Designing a Minibinder for a Bacterial Tail Assembly Chaperone

Target, a bacterial tail assembly chaperone or one domain of it: MGLLTKDAILAAEDKKFEDVDVPEWGGSVRVRMMSASERDQWENETYGTGQVNTVDFRARFVALCAIDEAGNLLFTPDDIDALGSKSAAAVQRVFNAAQKLNALSAKDIQELEKNSGAAPSGGSSSNSPGDSASPTPT

Starting binder, 84 residues: MREIKRLIRQFREKFIEFPKSGNKRKVLEDMKRILIRLRAAIKREIAKHPGDEALAEHLNYILRKLAVLYAFYLDQYEQEEAQQ

Modelled complex:
């Protein structure tokens, strides 16, 4: 096992998934780790304007993580409003499982502290999974 | 930069504290206060280096990462409160 080629990297299955029972919907939902680009997109939607955006927070996160058996996303951006109107308990079950798979650790924050005064030399690897938007604090 | 590092470390301490805390609301309030101070400190640091877009991008990236972590805990807390 030596250095990886471009093709081997792009072909590697590197995202874990988990099936989550959702009794309210009568079945299970598969959730997976987000890709780097999906994570960036979600983070920018949540804080890209300099304020925490919590509109449809859980639904937006679930829509980037919920997949079918073939590995395709179950929801599109057009489905966010409909998903956000479903049972809060059911959405929360899927959200919690997806958050657990995508969680950022305290060690990742420590790396941000260490690197705060220098150009990011590994910044892409320190992208935080499991980041969450809050409701607008009031 | 020393202020920015201190604020990131303080945020990390609250991040670790939150799941163990008996007063999660207070921890969230502290985290929010730290983020407000961090944003102000970052804005000041960027202003000291006009035209350094790499620095601005890097510091705002850090702020965004931490703000999103706060948002996850806030959402968790509000869901637990709604179930009380």
């Amino acid at each position: 096992m030596g250095l990886l080629t471009k093709d081997a990297i792009l072909a590697a299955e590197d995202k874990k998934f988990e099936d989550v029972d959702v009794p309210e919907w009568g079945g299970s939902v598969r959730v997976r780790m987000m890709s780097a680009s999906e994570r960036d997109q979600w983070e920018n939607e949540t804080y890209g304007t300099g304020q925490v955006n919590t509109v449809d927070f859980r639904a937006r996160f679930v829509a980037l993580c919920a997949i079918d058996e073939a590995g395709n996303l179950l929801f599109t951006p057009d489905d966010i409003d409909a998903l956000g109107s479903k049972s809060a308990a059911a959405v929360q079950r899927v959200f919690n499982a997806a958050q657990k798979l995508n969680a950022l650790s305290a060690k990742d924050i420590q790396e941000l502290e260490k690197n705060s005064g220098a150009a990011p030399s590994g910044g892409s690897s320190s992208n935080s999974p499991g980041d969450s938007a809050s409701p607008t604090p009031t | 930069m020393r202020e920015i590092k201190r604020l990131i470390r303080q945020f990390r301490e609250k991040f670790i504290e939150f799941p163990k805390s008996g007063n999660k609301r207070k921890v969230l309030e502290d985290m929010k206060r730290i983020l407000i101070r961090l944003r102000a400190a970052i804005k000041r640091e960027i202003a000291k280096h006009p035209g350094d877009e790499a620095l601005a991008e890097h510091l705002n990236y850090i702020l965004r990462k931490l703000a999103v972590l706060y948002a996850f805990y806030l959402d968790q807390y509000e869901q637990e409160e709604a179930q009380q």

The binder's first helix lies against target Ala106, Ile109 and Glu113. Its third runs from target Ser116 past Glu43 and Tyr47 to an aromatic patch formed by Trp42, Phe57, Phe61 and Phe95. All structures and outcomes here are computed, and none comes from an assay.

Each step modifies the running best, initially the starting binder. Substitutions always name binder residues, and the residues they contact are the target's.

Step 1. Phe15 rests on target Ala106 and Ile109, Arg64 on Glu43 and Asn44, Ala67 on Tyr47, and Phe72 in the aromatic patch. Do p.Phe15Met, p.Arg64Asn, p.Ala67Arg and p.Phe72Leu improve on the running best? Prediction: No, they are a step backward. No reliable binding arrangement emerges. Crowding at position 67 or the lost rings could be responsible.

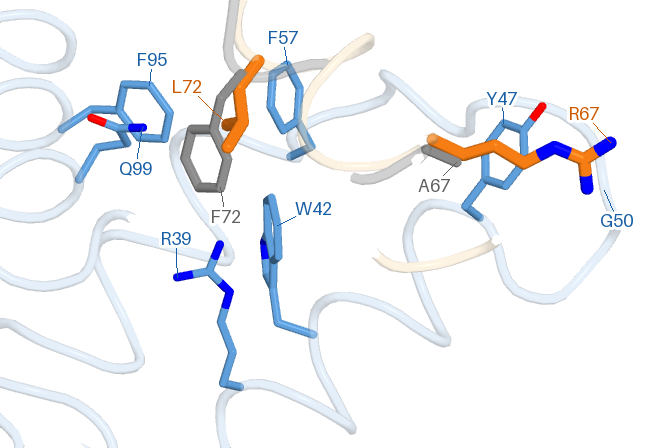
p.Phe72Leu and p.Ala67Arg near target Trp42, Tyr47 and Phe57, with old side chains gray, new ones orange and target residues blue. In every panel, a dashed line is a polar contact in that particular model; some don't hold up in repeat predictions, and the text doesn't count them.

Step 2. Beside Phe72 in the aromatic patch, Asp75 touches target Phe57 and forms a salt bridge with Arg58. Would you expect p.Phe72Val and p.Asp75Asn to help engagement? Prediction: No, engagement seems unaffected. The binder shifts, and Val72 touches only target Gln99. Asn75 rests on Phe57 and Arg58 and hydrogen-bonds to Gln92, perhaps offsetting the lost ring.

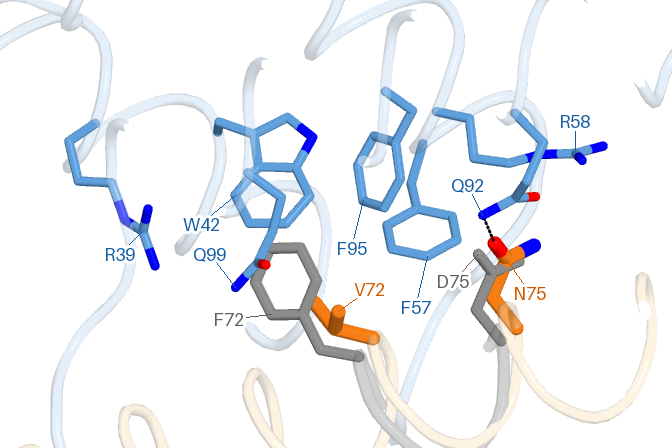
p.Phe72Val and p.Asp75Asn near target Phe57, Arg58, Gln92 and Gln99.

Step 3. Met1 touches target Ser116 and Leu63 touches Tyr47, while Lys65 and Asp75 form salt bridges with Glu43 and Arg58. Is there any benefit from p.Met1Phe, p.Leu63Ile, p.Lys65Asn and p.Asp75Ser? Prediction: None, they are a liability. The model cannot place the binder confidently, possibly because both bridging charges disappear together.

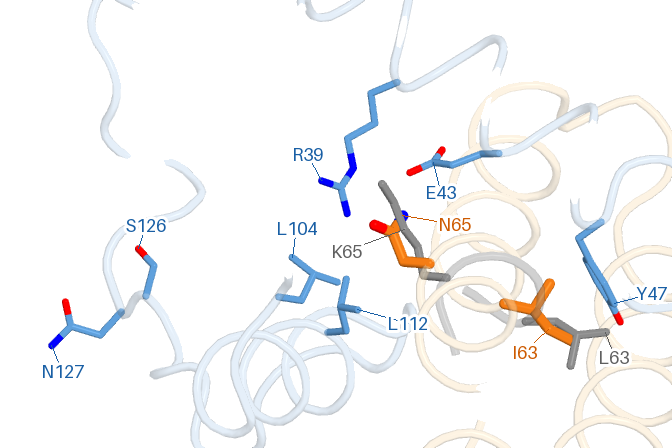
p.Lys65Asn and p.Leu63Ile near target Arg39, Glu43 and Tyr47.

Step 4. His58 hydrogen-bonds to the backbone of target Asn115 and Ala118, and Ala71 sits against Val52 and Phe57. Do p.His58Tyr and p.Ala71Ser improve binding? Prediction: No, they make it worse. The binder's placement becomes uncertain. Tyrosine may be too bulky beside that backbone, or serine too polar for its greasy neighbours.

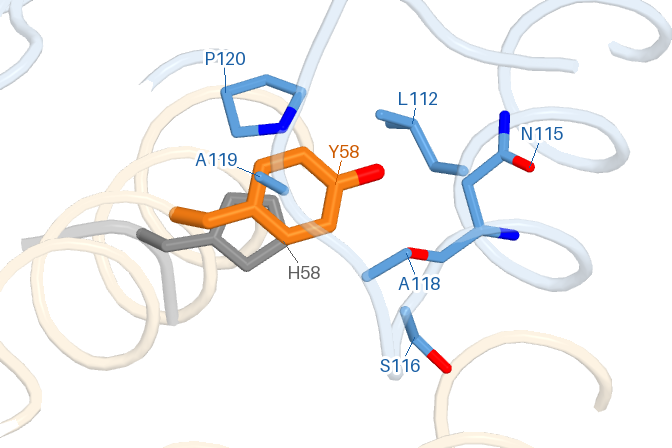
p.His58Tyr near target Asn115, Ser116 and Pro120.

Step 5. Lys5 hydrogen-bonds to target Glu113, Lys114 and Ser116. Lys65 pairs with Glu43, Val68 touches Trp42 and Glu43, and Ala71 meets Val52 and Phe57. Is the variant with p.Lys5Tyr, p.Lys65Thr, p.Val68Asn and p.Ala71Tyr an improvement? Prediction: No, it is a large step backward. No dependable complex forms. Plausibly, lost lysine contacts combine with disturbed packing along the third helix.

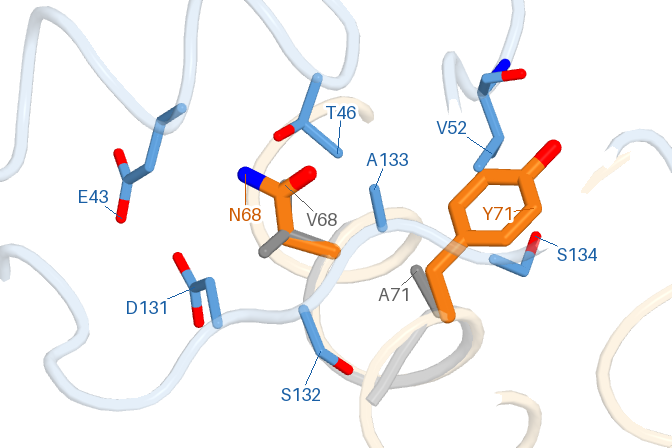
p.Ala71Tyr and p.Val68Asn, overlaid on the earlier pose, near target Glu43, Thr46 and Val52.

Step 6. Lys65 pairs with target Glu43 but lies near the like-charged Arg39, and Asp75 meets Phe57 and Arg58. Should p.Lys65Arg and p.Asp75Trp help engagement? Prediction: Yes, they should, and both carry forward. Arg65 keeps the salt bridge and reaches target Leu104 and Leu112. Trp75 spreads over Thr54, Phe57, Arg58, Gln92 and Phe95. The added burial probably outweighs the loss of Asp75's salt bridge and some nearby packing, though neither substitution is tested alone.

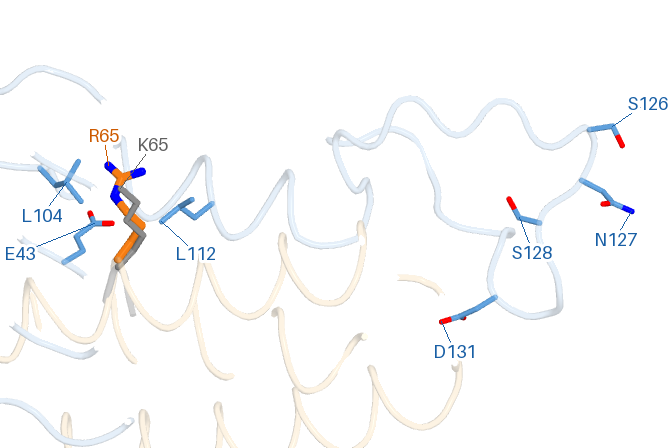
p.Lys65Arg near target Glu43, Leu104 and Leu112.

Step 7. Arg12 hydrogen-bonds to the backbone of target Ala106, and His58 to that of Asn115. Tyr61 grazes Leu112, and Phe72 occupies the aromatic patch. Any benefit from p.Arg12Val, p.His58Gln, p.Tyr61Trp and p.Phe72Tyr? Prediction: None, they are a serious liability. No trustworthy pose results. Valine's side chain cannot hydrogen-bond, and tyrosine's hydroxyl may fit the patch poorly.

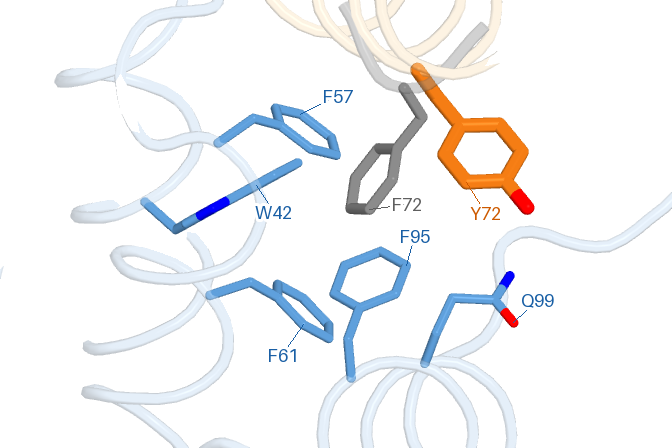
p.Phe72Tyr near target Trp42, Phe57, Phe61 and Phe95.

Step 8. Met1 touches target Ser116, Arg64 and Ala67 flank Tyr47, and Leu74 rests on Thr54. Do p.Met1Tyr, p.Arg64Glu, p.Ala67Gly and p.Leu74Lys improve binding? Prediction: No, they make it much worse. The model finds no convincing fit. Glycine may loosen the helix, and Glu64 may repel target Glu43.

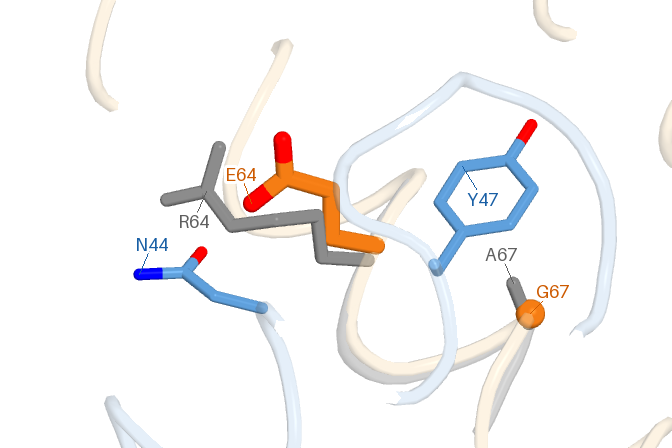
p.Arg64Glu and p.Ala67Gly, overlaid on the earlier pose, near target Asn44 and Tyr47.

Step 9. His49 has no lasting target contact, His58 bonds to target Asn115, and Arg65 and Trp75 sit as in step 6. Do p.His49Asn, p.His58Asn, p.Arg65Lys and p.Trp75Asp improve on the running best? Prediction: No, they are a step backward. Asn58 bonds to the backbone of target Asn115, Ser116 and Ala118, but Lys65 loses Leu104 and Asp75 touches only Phe57 and Arg58. Undoing step 6 is the likely cost.

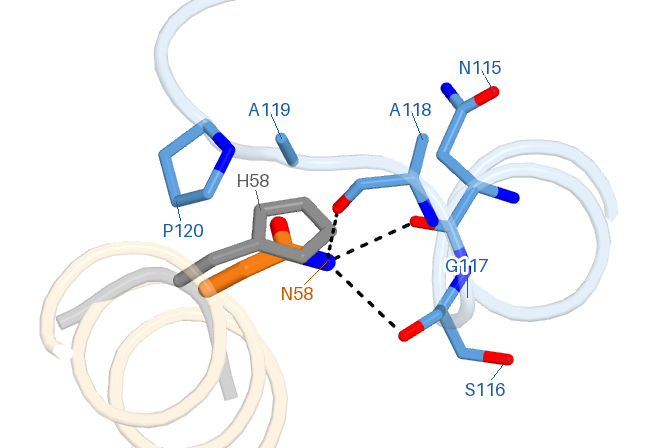
p.His58Asn near target Asn115, Ser116 and Ala118.

Step 10. Arg12 meets target Ala106, Ile109 and Gln110, and binder Arg39 brushes Tyr47 and Gly50. Phe72 sits in the aromatic patch and Leu74 on Thr54. Would p.Arg12Trp, p.Arg39Ser, p.Phe72Pro and p.Leu74Tyr help engagement? Prediction: No, they should hinder it severely. The binder has no well-defined position. Proline, which disrupts helices, is a natural suspect.

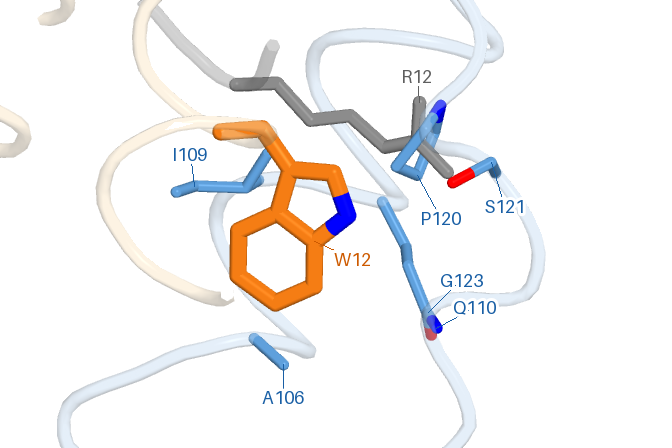
p.Arg12Trp near target Ala106, Ile109 and Gln110.

Step 11. Lys32 makes no steady contact. His58 bonds to target Asn115 and touches Ser116 and Pro120, Leu69 lies against Leu104 and Ile109, and Glu78 grazes Thr54. Any benefit from p.Lys32Asn, p.His58Asn, p.Leu69Ala and p.Glu78Gln? Prediction: Yes, a large benefit, and all four carry forward. Asn58 keeps the backbone bond, Gln78 hydrogen-bonds to target Thr54, and binder Phe15 gains Ser105. Ala69 only skims Leu104, which Arg65 no longer reaches. A smaller residue 69 may let the helices settle, but the contacts do not fully explain the gain.

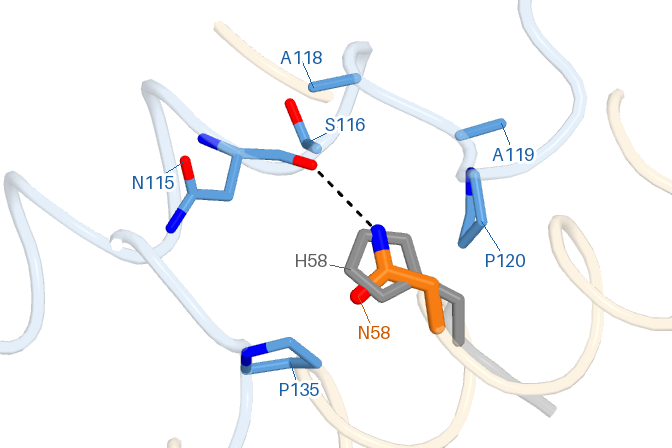
p.His58Asn near target Asn115, Ser116 and Pro120.

Step 12. Asn58 bonds to the backbone of target Asn115, and Leu74 covers Thr54. Do p.Asn58Ala and p.Leu74Asn improve binding? Prediction: No, they make it much worse. Neither new residue holds a contact. Binder Trp75 and Gln78 also lose target Thr54, and Ile62 loses Leu112, suggesting that the helix loosens at both ends.

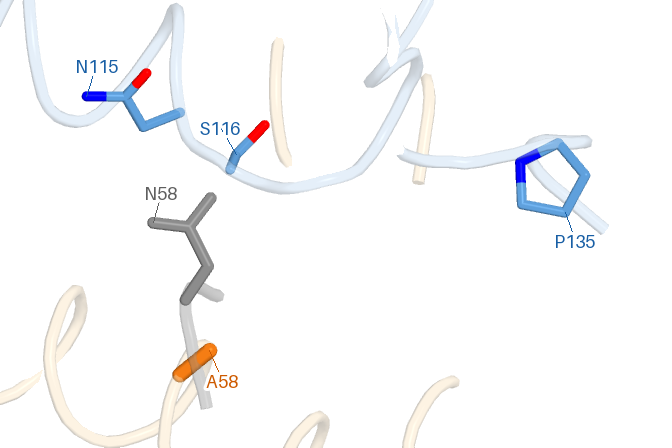
p.Asn58Ala near target Asn115 and Ser116.

Step 13. Phe15 lies on target Ser105, Ala106 and Ile109, while the loop residue Asp52 has no stable partner. Is the variant with p.Phe15His and p.Asp52Asn an improvement? Prediction: No, it is on par. His15 keeps only target Ile109, and binder Arg65 regains Leu104. A smaller, more polar ring apparently suffices here.

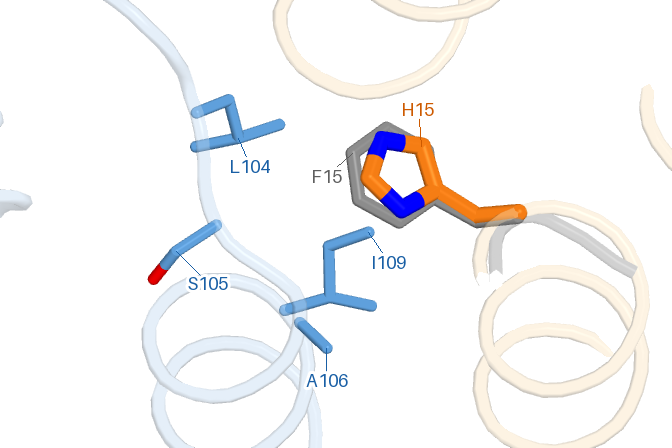
p.Phe15His near target Ser105, Ala106 and Ile109.

Step 14. The running best still has Phe15 on those same target residues, and Lys24 makes no lasting contact. Would you expect p.Phe15His and p.Lys24Arg to help? Prediction: No, engagement seems unaffected. His15 touches target Ser105 and Ile109 and hydrogen-bonds to the Leu104 backbone, while Arg24 finds no partner. The new bond may simply balance the lost Ala106 packing.

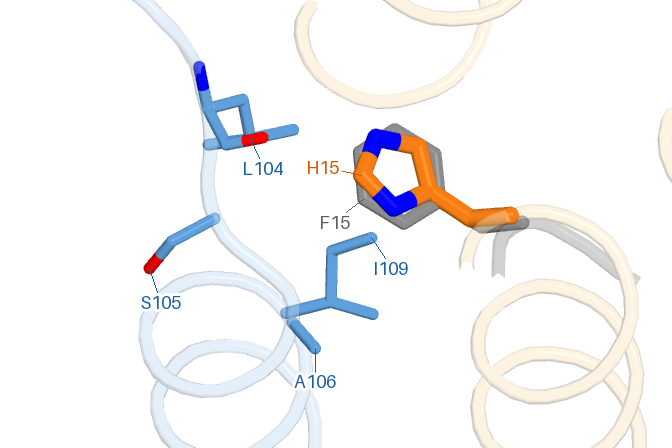
p.Phe15His near target Leu104, Ser105 and Ile109.

Step 15. Ile8 rests on target Glu113, Ile16 on Ala106, and Ile62 on Leu112 and Ser116, while Asp52 is unpaired. Any benefit from p.Ile8Lys, p.Ile16Val, p.Asp52Tyr and p.Ile62Val? Prediction: None, they are a major liability. The binder shifts. Lys8 bonds to the backbone of target Leu112 and Glu113, but binder Lys5 loses Glu113 and Ser116. Both valines make less contact, and Tyr52 only brushes Ala119. The new bonds seemingly cannot repay the poorer fit.

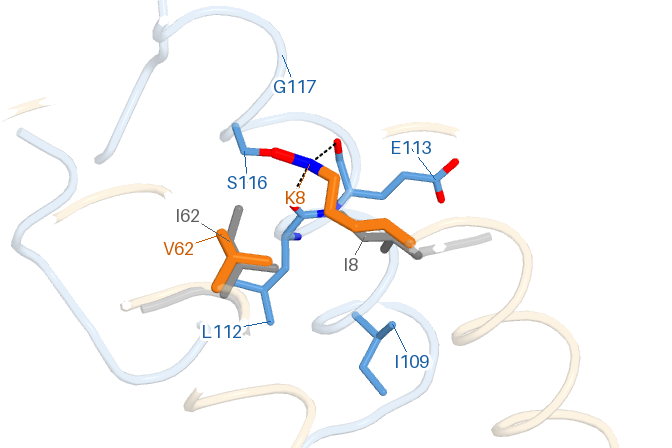
p.Ile8Lys and p.Ile62Val near target Leu112, Glu113 and Ser116.

Step 16. Ile8 touches target Glu113, and Arg12 meets Ala106, Ile109 and Gln110. Asp52 is unpaired, and Leu55 grazes Ala119. Do p.Ile8Thr, p.Arg12Gln, p.Asp52Lys and p.Leu55Ala improve binding? Prediction: No, they make it worse. Thr8, Gln12 and Ala55 keep their predecessors' partners and Lys52 finds none, so the contacts leave the decline unexplained.

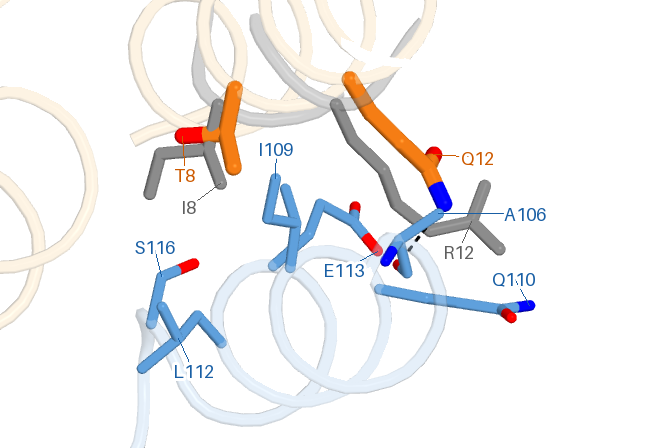
p.Arg12Gln and p.Ile8Thr near target Ala106, Gln110 and Glu113.

Step 17. Arg9 forms a salt bridge with target Glu113, Phe11 touches Ile109, Tyr61 skims Leu112, and Phe72 fills the aromatic patch. Do p.Arg9Val, p.Phe11Leu, p.Tyr61Ser and p.Phe72Ala improve on the running best? Prediction: No, they are a large step backward. No credible complex emerges, perhaps because three rings and a salt bridge go at once.

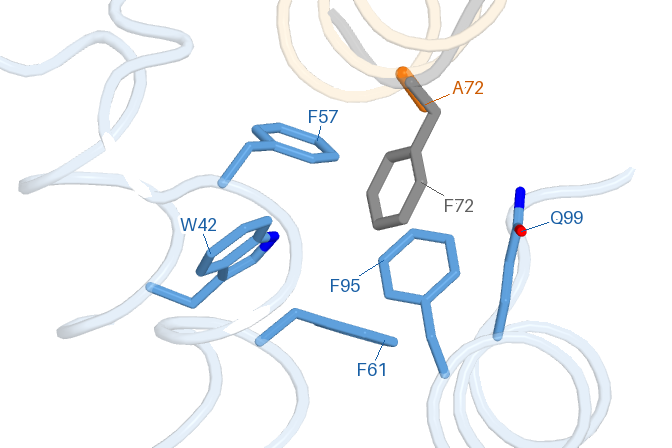
p.Phe72Ala, overlaid on the earlier pose, near target Trp42, Phe57 and Phe95.

Step 18. Neither Arg37, in the second helix, nor Asp52 contacts the target steadily. Should p.Arg37Asp and p.Asp52Asn help engagement? Prediction: No, engagement seems unaffected. Neither replacement finds a partner, which probably explains why the changes in charge matter little.

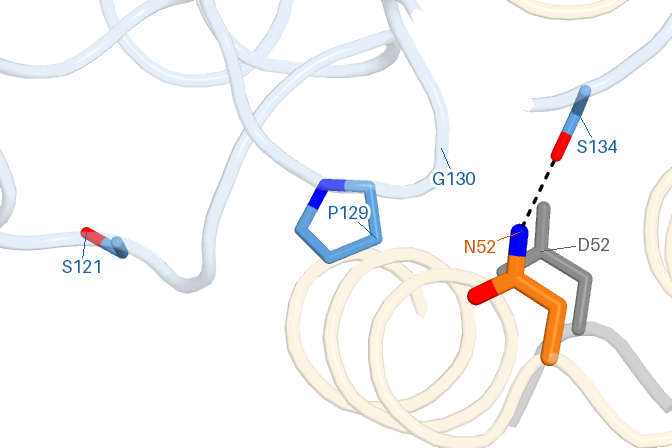
p.Asp52Asn with target Ser121, Pro129, Gly130 and Ser134.

The best design overall, from step 11, carries p.Lys32Asn, p.His58Asn, p.Lys65Arg, p.Leu69Ala, p.Asp75Trp and p.Glu78Gln. It is predicted to bind far better than the starting binder, with a confidently modelled interface.

Final binder: MREIKRLIRQFREKFIEFPKSGNKRKVLEDMNRILIRLRAAIKREIAKHPGDEALAENLNYILRRLAVAYAFYLWQYQQEEAQQ

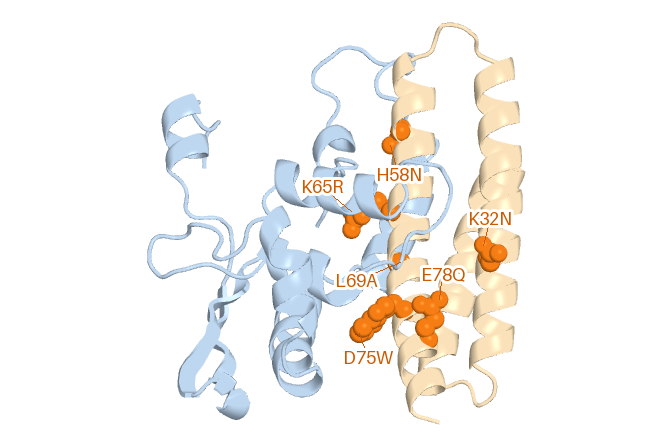
The final complex, with the target pale blue, the binder pale orange and side chains that differ from the start as orange spheres.

What does this target want? The predictions favor large rings against its aromatic patch, supplied by binder Phe72 and Trp75, although valine at 72 is tolerated alongside Asn75. They favor Leu74 and a hydrogen-bonding Gln78 at target Thr54, a positive residue at binder position 65 for Glu43, and a compact polar residue at 58 for the Asn115 backbone. The best design also keeps alanines at 67, 69 and 71, with Ile62 against target Leu112.

On the first helix, the predictions favor keeping Lys5, Ile8 and Arg9 around target Glu113, and Phe11 and Arg12 on Ile109. Binder position 15 accepts phenylalanine or histidine, and the substitutions at 24 and 37 make little difference.

They argue against proline or glycine in the third helix, bulky residues at 67 or 71, and removing several salt bridges or packing contacts together. Since every substitution is tested in company, these preferences remain inferences.